# Side-chain swaps in a minibinder for a CopG family regulator

A histidine, whose ring can both stack against neighbors and form hydrogen bonds, stands out on one strand of a CopG family transcriptional regulator. That protein is the target here, and the binder has 64 residues and two helices. Every structure is a model, and each statement about binding comes from a computed rating of the interface, with nothing measured.

Target sequence: MGEQQKALVAQPRPKGGETEKITINLGPVDLGQIDLLVEEGFYSNRTDLIRTAIRNQLAIHAQAVSETVTRRALVLGLQHFSRQDLEAAQAAHQRLDIHVLGLASIASDVTPELALATIESIVVLGAFHASAAVKAALAGRIR

Starting binder: SNMERQVERAKEEFARRVRQIHASYIALSGGEETEEARAEFIRDAERGHEAFIETLILILLANQ

Predicted structure:
């Protein structure tokens, strides 16, 4: 009983880089069915069943979320385009299609001329942050 | 489908949240942008994105 956690007093369990504990309440019907499966040898213990079920459900739903989002051809979240990004695209003779759900931003040091040379289309559900000059130049390409 | 409607609603809410965060940033900047204000704006948008992902996971779980 000499183990004392200095940083987080209430933690007698291993920390850092390890699992995190959650506490849930299950009803007696669910617990009874879980215990039956453990007693019959389908799972080693309650924790084994619960973790397996969670892992399976997360895997199923992670794939479905990815497929649903990718089907829309939108970048989820935040995209920032620096001057260097656009200069690289220009040097590579590439034109960008910006498709973002969330925030798309263009660095304030990007000129209207560079933006026009490198950005073919813009579809943003959310916010599009750019200088007024760049927004004006790209107005006909914003859908 | 019910799941597709919920996903679309969640996407619309996230987009609205980002627009609100961006509008607040513009109003607070007063036409002058600081690195600190921009960083806070990006962090707020990132928090919104994380919440949106959690919402998508919950929608998928609810439609099992």
């Amino acid at each position: 009983m000499g183990e004392q956690q200095k940083a987080l007093v209430a933690q007698p369990r291993p920390k850092g880089g390890e699992t995190e504990k959650i506490t849930i309440n299950l009803g007696p019907v669910d617990l009874g069915q879980i215990d039956l499966l453990v007693e019959e040898g389908f799972y080693s213990n309650r924790t084994d069943l619960i973790r397996t079920a969670i892992r399976n459900q997360l895997a199923i739903h992670a794939q479905a979320v990815s497929e649903t989002v990718t089907r829309r051809a939108l970048v989820l979240g935040l995209q920032h385009f620096s001057r260097q990004d656009l200069e690289a695209a220009q040097a590579a003779h590439q034109r960008l299609d910006i498709h973002v759900l969330g925030l798309a931003s263009i660095a304030s040091d990007v000129t209207p001329e560079l933006a026009l040379a490198t950005i073919e289309s813009i579809v943003v559900l959310g916010a599009f942050h750019a200088s007024a000059a760049v927004k004006a130049a790209l107005a006909g390409r914003i859908r | 489908s019910n799941m597709e409607r919920q996903v679309e609603r969640a996407k619309e809410e996230f987009a609205r949240r980002v627009r609100q965060i961006h509008a607040s940033y513009i109003a607070l900047s007063g036409g002058e942008e600081t690195e600190e204000a921009r960083a806070e704006f990006i962090r707020d948008a990132e928090r919104g994105h994380e919440a949106f992902i959690e919402t998508l996971i919950l929608i998928l779980l609810a439609n099992q």

The histidine is the target's His129. All swaps are in the binder, and each candidate is built from, and compared with, the best design so far. The starting binder has no reliable placement on the target.

## Candidate 1: A45G

What happens when Ala45, in the second helix, becomes glycine?

Result: A45G is predicted to weaken binding and is dropped. Neither version docks convincingly, so contacts cannot explain it, although glycine generally destabilizes helices.

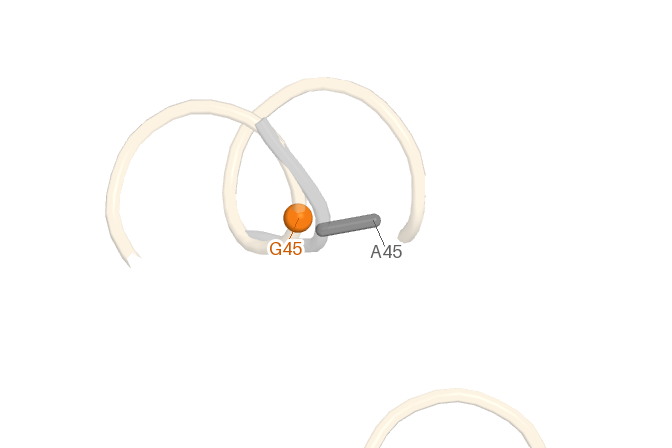
A45G, with no target residue near enough to draw; close-ups show old side chains in gray, new ones in orange and target residues in blue. Throughout, dashed lines are the polar contacts of just the one model drawn; a bond that most other predictions lack is treated as absent in the text.

## Candidate 2: A45M

How does methionine fare at the same position?

Result: A45M is also inferior by the score, and alanine stays. The placement remains uncertain, leaving it unclear why both a smaller and a larger residue fall short.

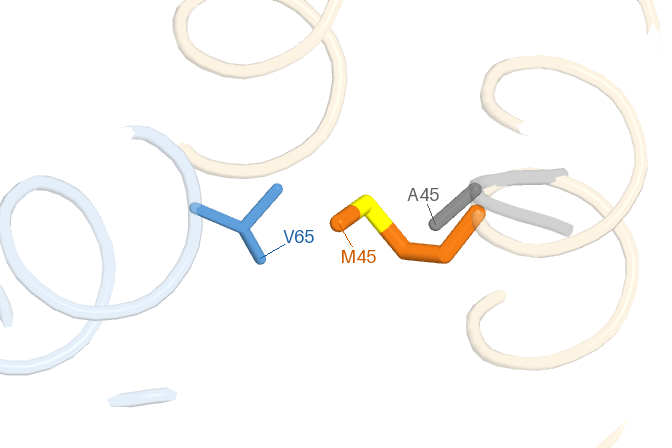
A45M with target Val65.

## Candidate 3: F14L

What if Phe14, in the first helix, becomes leucine?

Result: This candidate is predicted to bind more weakly and is set aside. Leucine is hydrophobic but lacks the broad ring; with neither design reliably placed, no lost contact can be identified.

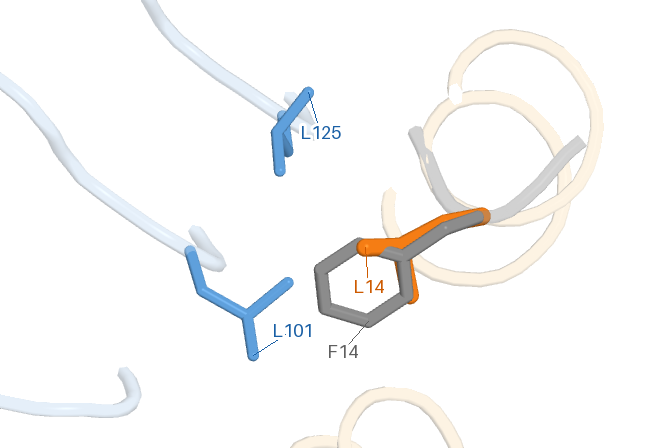
F14L with target Leu101 and Leu125.

## Candidate 4: R38Y and L60F

What do two new aromatic rings in the second helix do?

Result: R38Y with L60F is predicted to strengthen binding greatly, making this the best design so far. The binder now has a well-defined position. Tyr38, replacing a flexible, positively charged arginine, grazes target His80, Ser105 and His129, while Phe60 finds no consistent partner. Since the swaps come together, neither can take the credit alone.

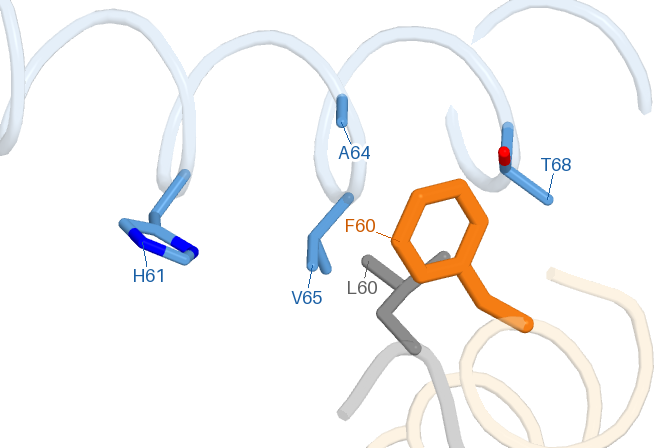
L60F with target His61, Ala64, Val65 and Thr68.

## Candidate 5: V18M

How does methionine compare with Val18 in the first helix?

Result: V18M is predicted to be tolerated, with essentially no change, and valine stays. Valine rests against target Gly102 and Leu103; methionine keeps only Gly102 as the binder repositions. Its flexibility may let it fit without adding anything useful.

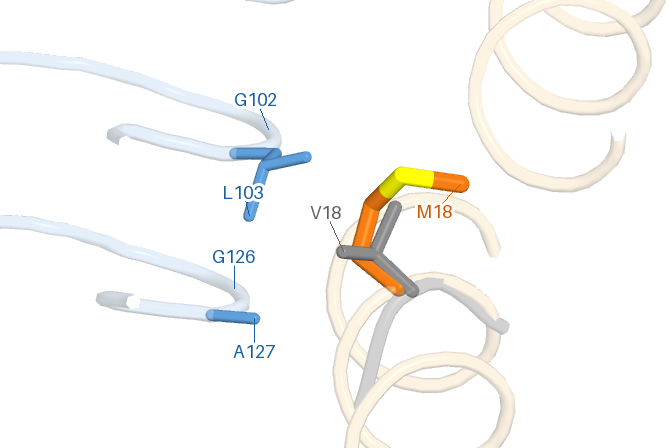
V18M with target Gly102, Leu103, Gly126 and Ala127.

## Candidate 6: V18Y

And what about tyrosine at position 18?

Result: V18Y is computed to be strongly unfavorable and is discarded. Where valine meets target Gly102 and Leu103, tyrosine leaves the binder without a dependable placement. A rigid ring probably cannot adapt to this space as methionine can.

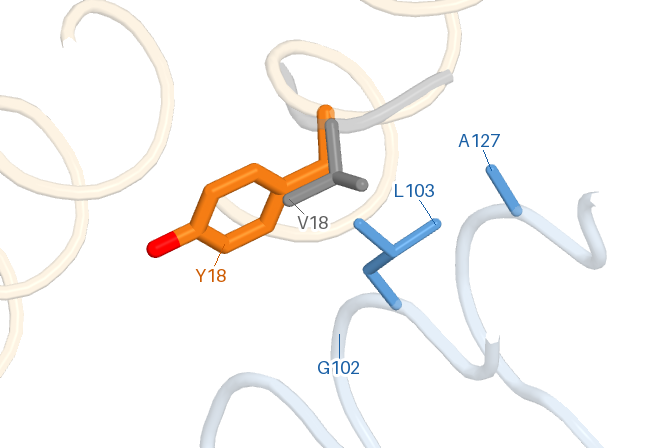
V18Y with target Gly102, Leu103 and Ala127.

## Candidate 7: F41N and E50R

What follows when the second helix takes an asparagine and an arginine?

Result: F41N with E50R is predicted to weaken binding sharply, and neither is kept. Phe41 lies against target Leu103, Glu50 has no regular partner, and the variant has no clear docking position. Losing hydrophobic cover for Leu103 is a plausible cause, but the charge reversal may contribute.

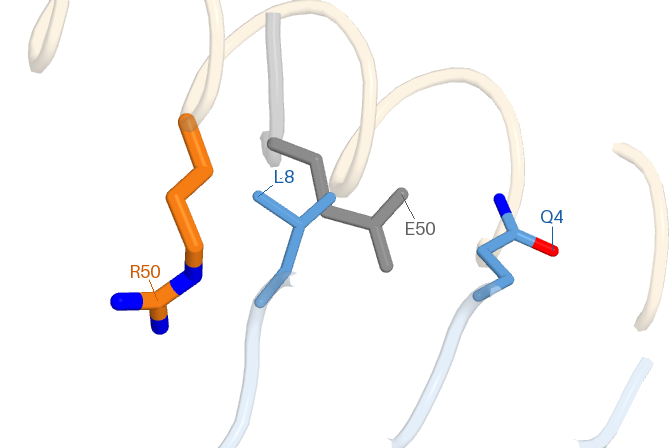
E50R with target Gln4 and Leu8.

## Candidate 8: E33L

What if Glu33, in the loop between the helices, becomes leucine?

Result: E33L is predicted to bind more weakly, so glutamate stays. Its hydrogen bond to target His129 gives way to a nonpolar contact. The binder moves, bringing Tyr38 against His129 but separating His49 from target Leu76. The added packing apparently does not repay those losses.

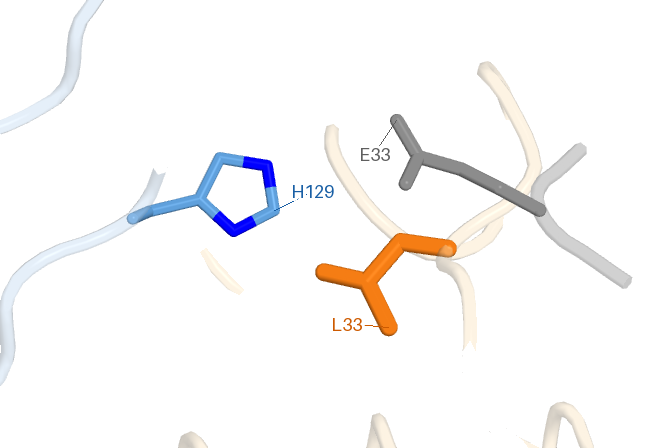
E33L with target His129.

## Candidate 9: E46F

How does phenylalanine do in place of Glu46 in the second helix?

Result: E46F is far inferior by the score and is dropped. Glutamate leans on target Leu78, whereas the variant cannot be placed with confidence. A ring might seem a natural partner for leucine, but may be too bulky or remove useful polarity.

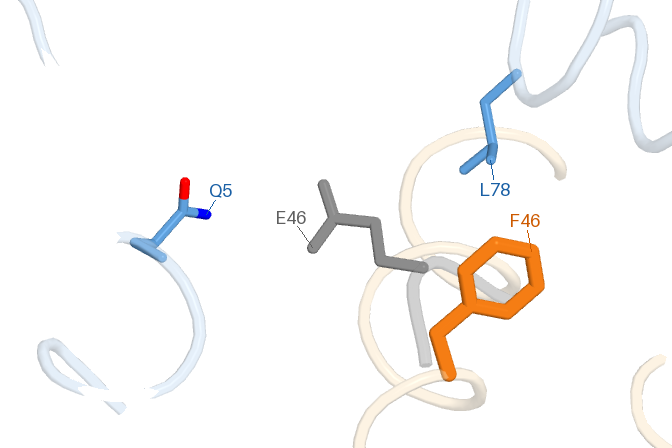
E46F with target Gln5 and Leu78.

## Candidate 10: V18A and H49L

What comes of changing one residue in each helix?

Result: V18A with H49L is predicted to be very damaging, and both are rejected. Val18 covers target Gly102 and Leu103, and His49 spans Leu76, Gly77 and Leu78. With a shorter side chain at one and no polar ring at the other, the binder loses its defined position. Either swap could be responsible.

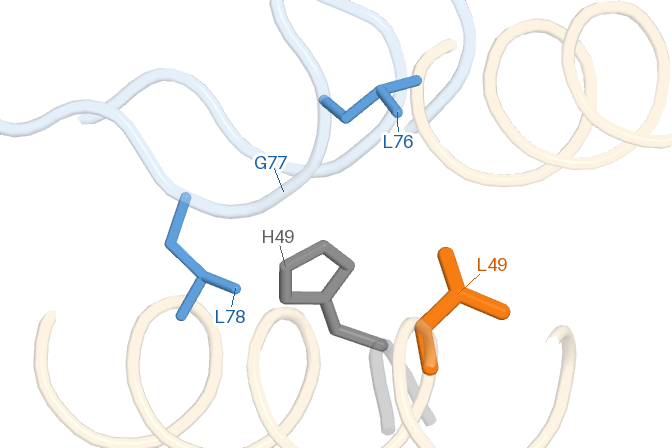
H49L with target Leu76, Gly77 and Leu78.

## Candidate 11: F41Y

What does adding a hydroxyl to Phe41 do?

Result: F41Y is predicted to weaken binding greatly, so phenylalanine remains. The original ring sits on target Leu103, but the tyrosine variant has no trustworthy placement. Together with the asparagine candidate, this suggests that the spot disfavors polar groups.

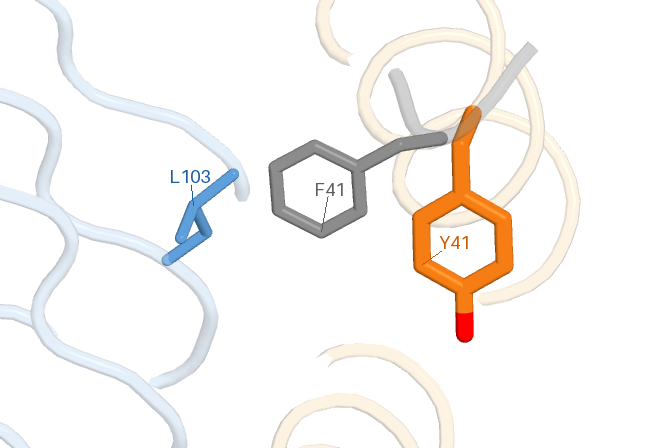
F41Y with target Leu103.

## Candidate 12: V7Y and Y38N

What if the first helix gains a tyrosine while the second gives one up?

Result: V7Y with Y38N is computed to be highly unfavorable and is not kept. Val7 has no lasting target contact, Tyr38 brushes target His80, Ser105 and His129, and the variant no longer docks clearly. The ring at 38 may matter, though new bulk at 7 could equally be the cause.

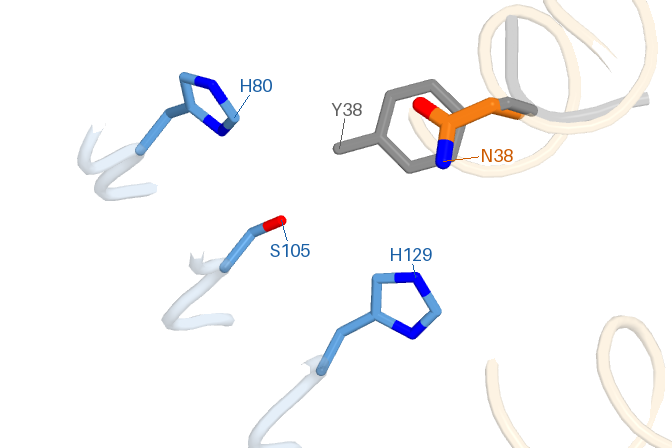
Y38N with target His80, Ser105 and His129.

## Candidate 13: E50Y

How does tyrosine compare with Glu50 in the second helix?

Result: E50Y is predicted to bind more weakly, and glutamate stays. The binder changes position, but neither side chain touches the target consistently, so contacts do not explain the decline.

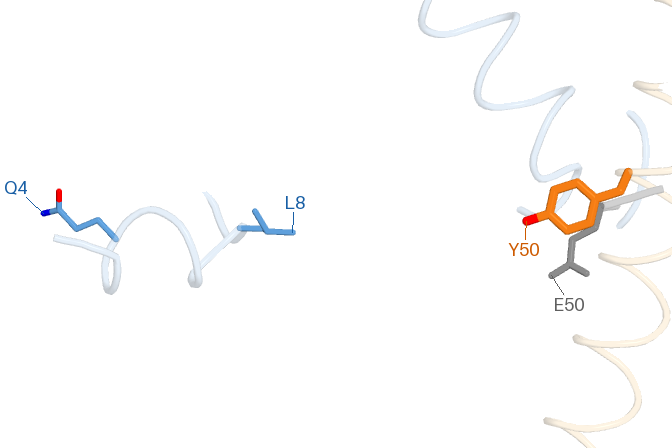
E50Y with target Gln4 and Leu8.

## Candidate 14: K11I

What happens when Lys11, in the first helix, becomes isoleucine?

Result: K11I is far superior by the score and becomes the best design so far. Both side chains meet target Leu101, but isoleucine does so without bringing a charge, which probably suits this oily surface. As the binder resettles, Val18 reaches target Ala127 and Glu33 loses its hydrogen bond to His129. A large predicted gain is therefore possible without that bond.

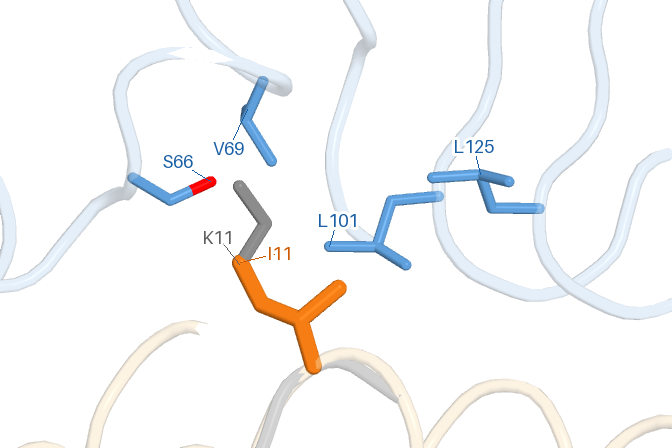
K11I with target Ser66, Val69, Leu101 and Leu125.

## Candidate 15: F14L and F60Q

What is the effect of replacing one phenylalanine in each helix?

Result: F14L with F60Q is predicted to weaken binding severely and is discarded. Phe14 bridges target Leu76, Leu101 and Gly102, and Phe60 touches Gln63; without the rings, the docking becomes uncertain. F14L is also unfavorable in the starting binder, which points toward position 14 without clearing F60Q.

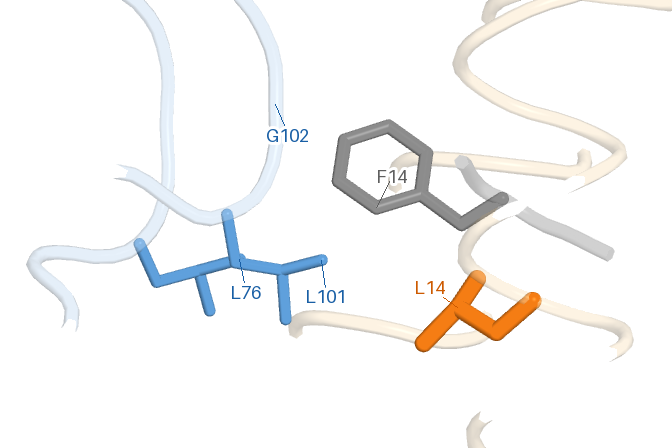
F14L with target Leu76, Leu101 and Gly102.

## Candidate 16: Y25A and I26L

How do two neighboring swaps late in the first helix fare?

Result: Y25A with I26L is predicted to bind far more weakly, and neither carries forward. Tyr25 rests on target His129 and Ile26 only skims it; the variant has no settled placement. Removing the ring seems the likelier cause, but neither swap is tested alone.

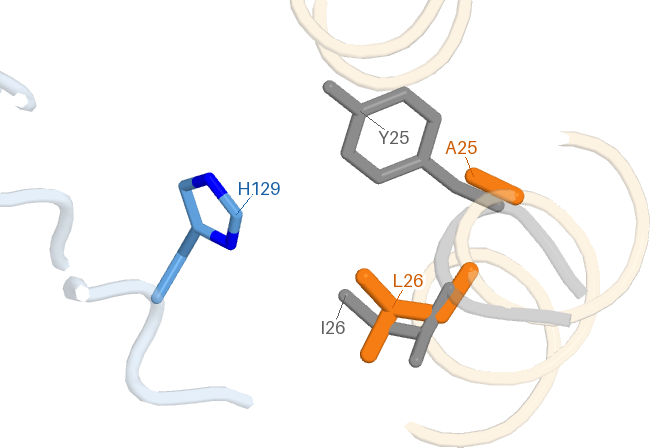
Y25A and I26L with target His129.

## Candidate 17: F52Y

What if Phe52, in the second helix, gains a hydroxyl?

Result: F52Y is computed to be very unfavorable, so phenylalanine stays. Both rings contact target Leu76 and Leu101. The binder moves, giving Tyr38 a hydrogen bond to target Ser105 and taking Val18 off Ala127. Holding a hydroxyl against leucines may cost more than the new bond returns.

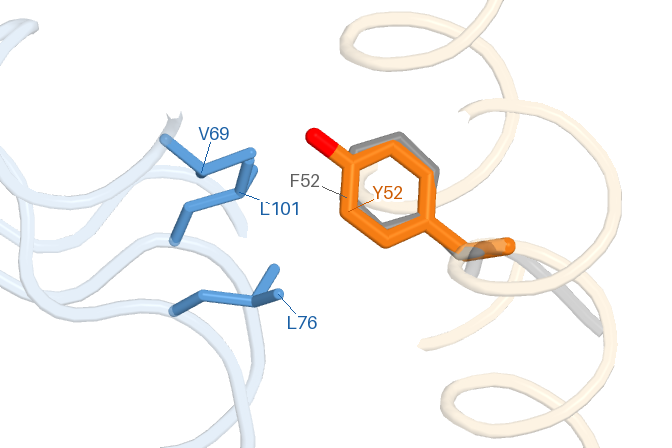
F52Y with target Val69, Leu76 and Leu101.

## Candidate 18: S29V

How does valine do in place of Ser29 at the end of the first helix?

Result: S29V is predicted to be advantageous, and this is now the best design so far. Neither residue has a persistent target contact, so the effect looks indirect. In the adjusted complex, Glu33 regains its hydrogen bond to target His129, Tyr38 forms one to Ser105, and Phe60 settles against His61.

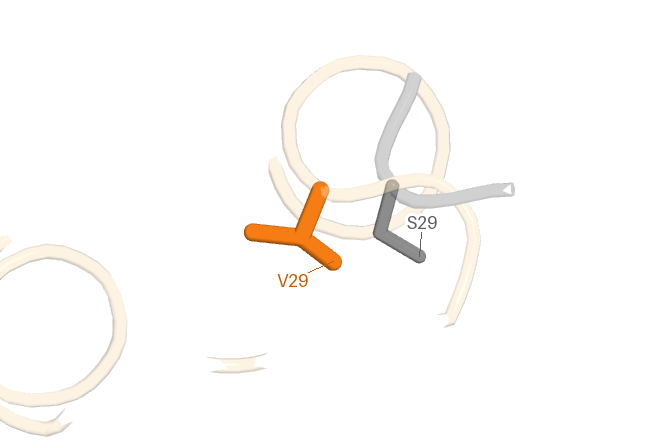
S29V, with no target residue near enough to draw.

## Candidate 19: E46V

What does valine do at position 46?

Result: E46V is predicted to be highly damaging and is dropped. Glutamate now only grazes target Leu78, while valine sits more fully against it in a repositioned binder. The added contact does not explain the loss. Since phenylalanine also fares badly, glutamate's charge or polarity may be what counts.

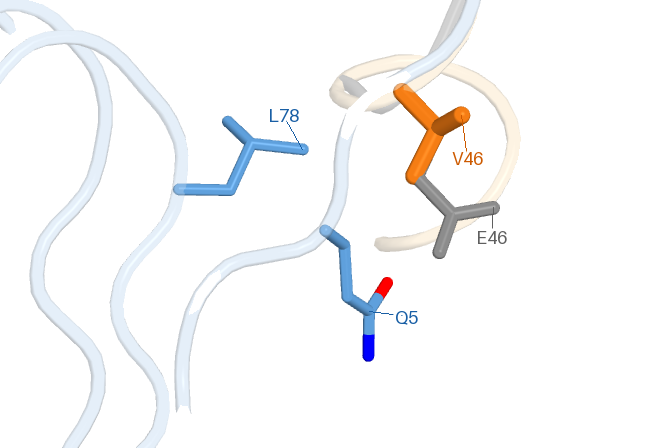
E46V with target Gln5 and Leu78.

## What this target wants from a binder

The best design overall is candidate 18, carrying K11I, S29V, R38Y and L60F. It is predicted to bind far more tightly than the start, with a confidently modelled interface.

Final binder: SNMERQVERAIEEFARRVRQIHASYIALVGGEETEEAYAEFIRDAERGHEAFIETLILIFLANQ

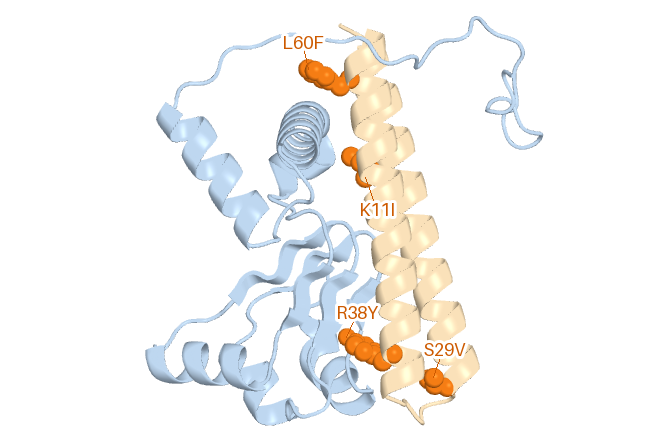
The final complex, with the target in pale blue, the binder in pale orange and side chains that differ from the start as orange spheres.

The predictions favor a nonpolar center over the target's leucines. Binder Ile11, Phe14 and Phe52 share Leu101, and the two rings also cover Leu76. Val18 and Phe41 meet Leu103, with valine also touching Gly102, Gly126 and Ala127. Isoleucine is preferred to lysine at 11, unmodified phenylalanine at 14, 41 and 52, and a compact or flexible hydrophobic residue at 18. Ala45 suits its place against Leu78, and His49 lays a polar ring across Leu76 to Leu78.

Around target His129, the models favor rings and hydrogen-bond partners. Binder His22 and Tyr25 lie against it, His22 and Glu33 hydrogen-bond to it, and Tyr38 bonds to nearby Ser105. Valine is favored at 29, apparently indirectly. Elsewhere, binder Ile57 and Phe60 cover target Leu58, Phe60 also meets His61, and Glu8 hydrogen-bonds to Thr68. Binder Glu4 sits near the like charge of target Glu67, a possible repulsion that no candidate tests.

The predictions argue against hydroxyls on the rings at 41 and 52, a bulky ring at 18, glycine or methionine at 45, and the hydrophobic replacements tried for the glutamates at 33, 46 and 50. Added hydrophobicity is favored only at particular positions, and an extra contact does not by itself improve predicted binding.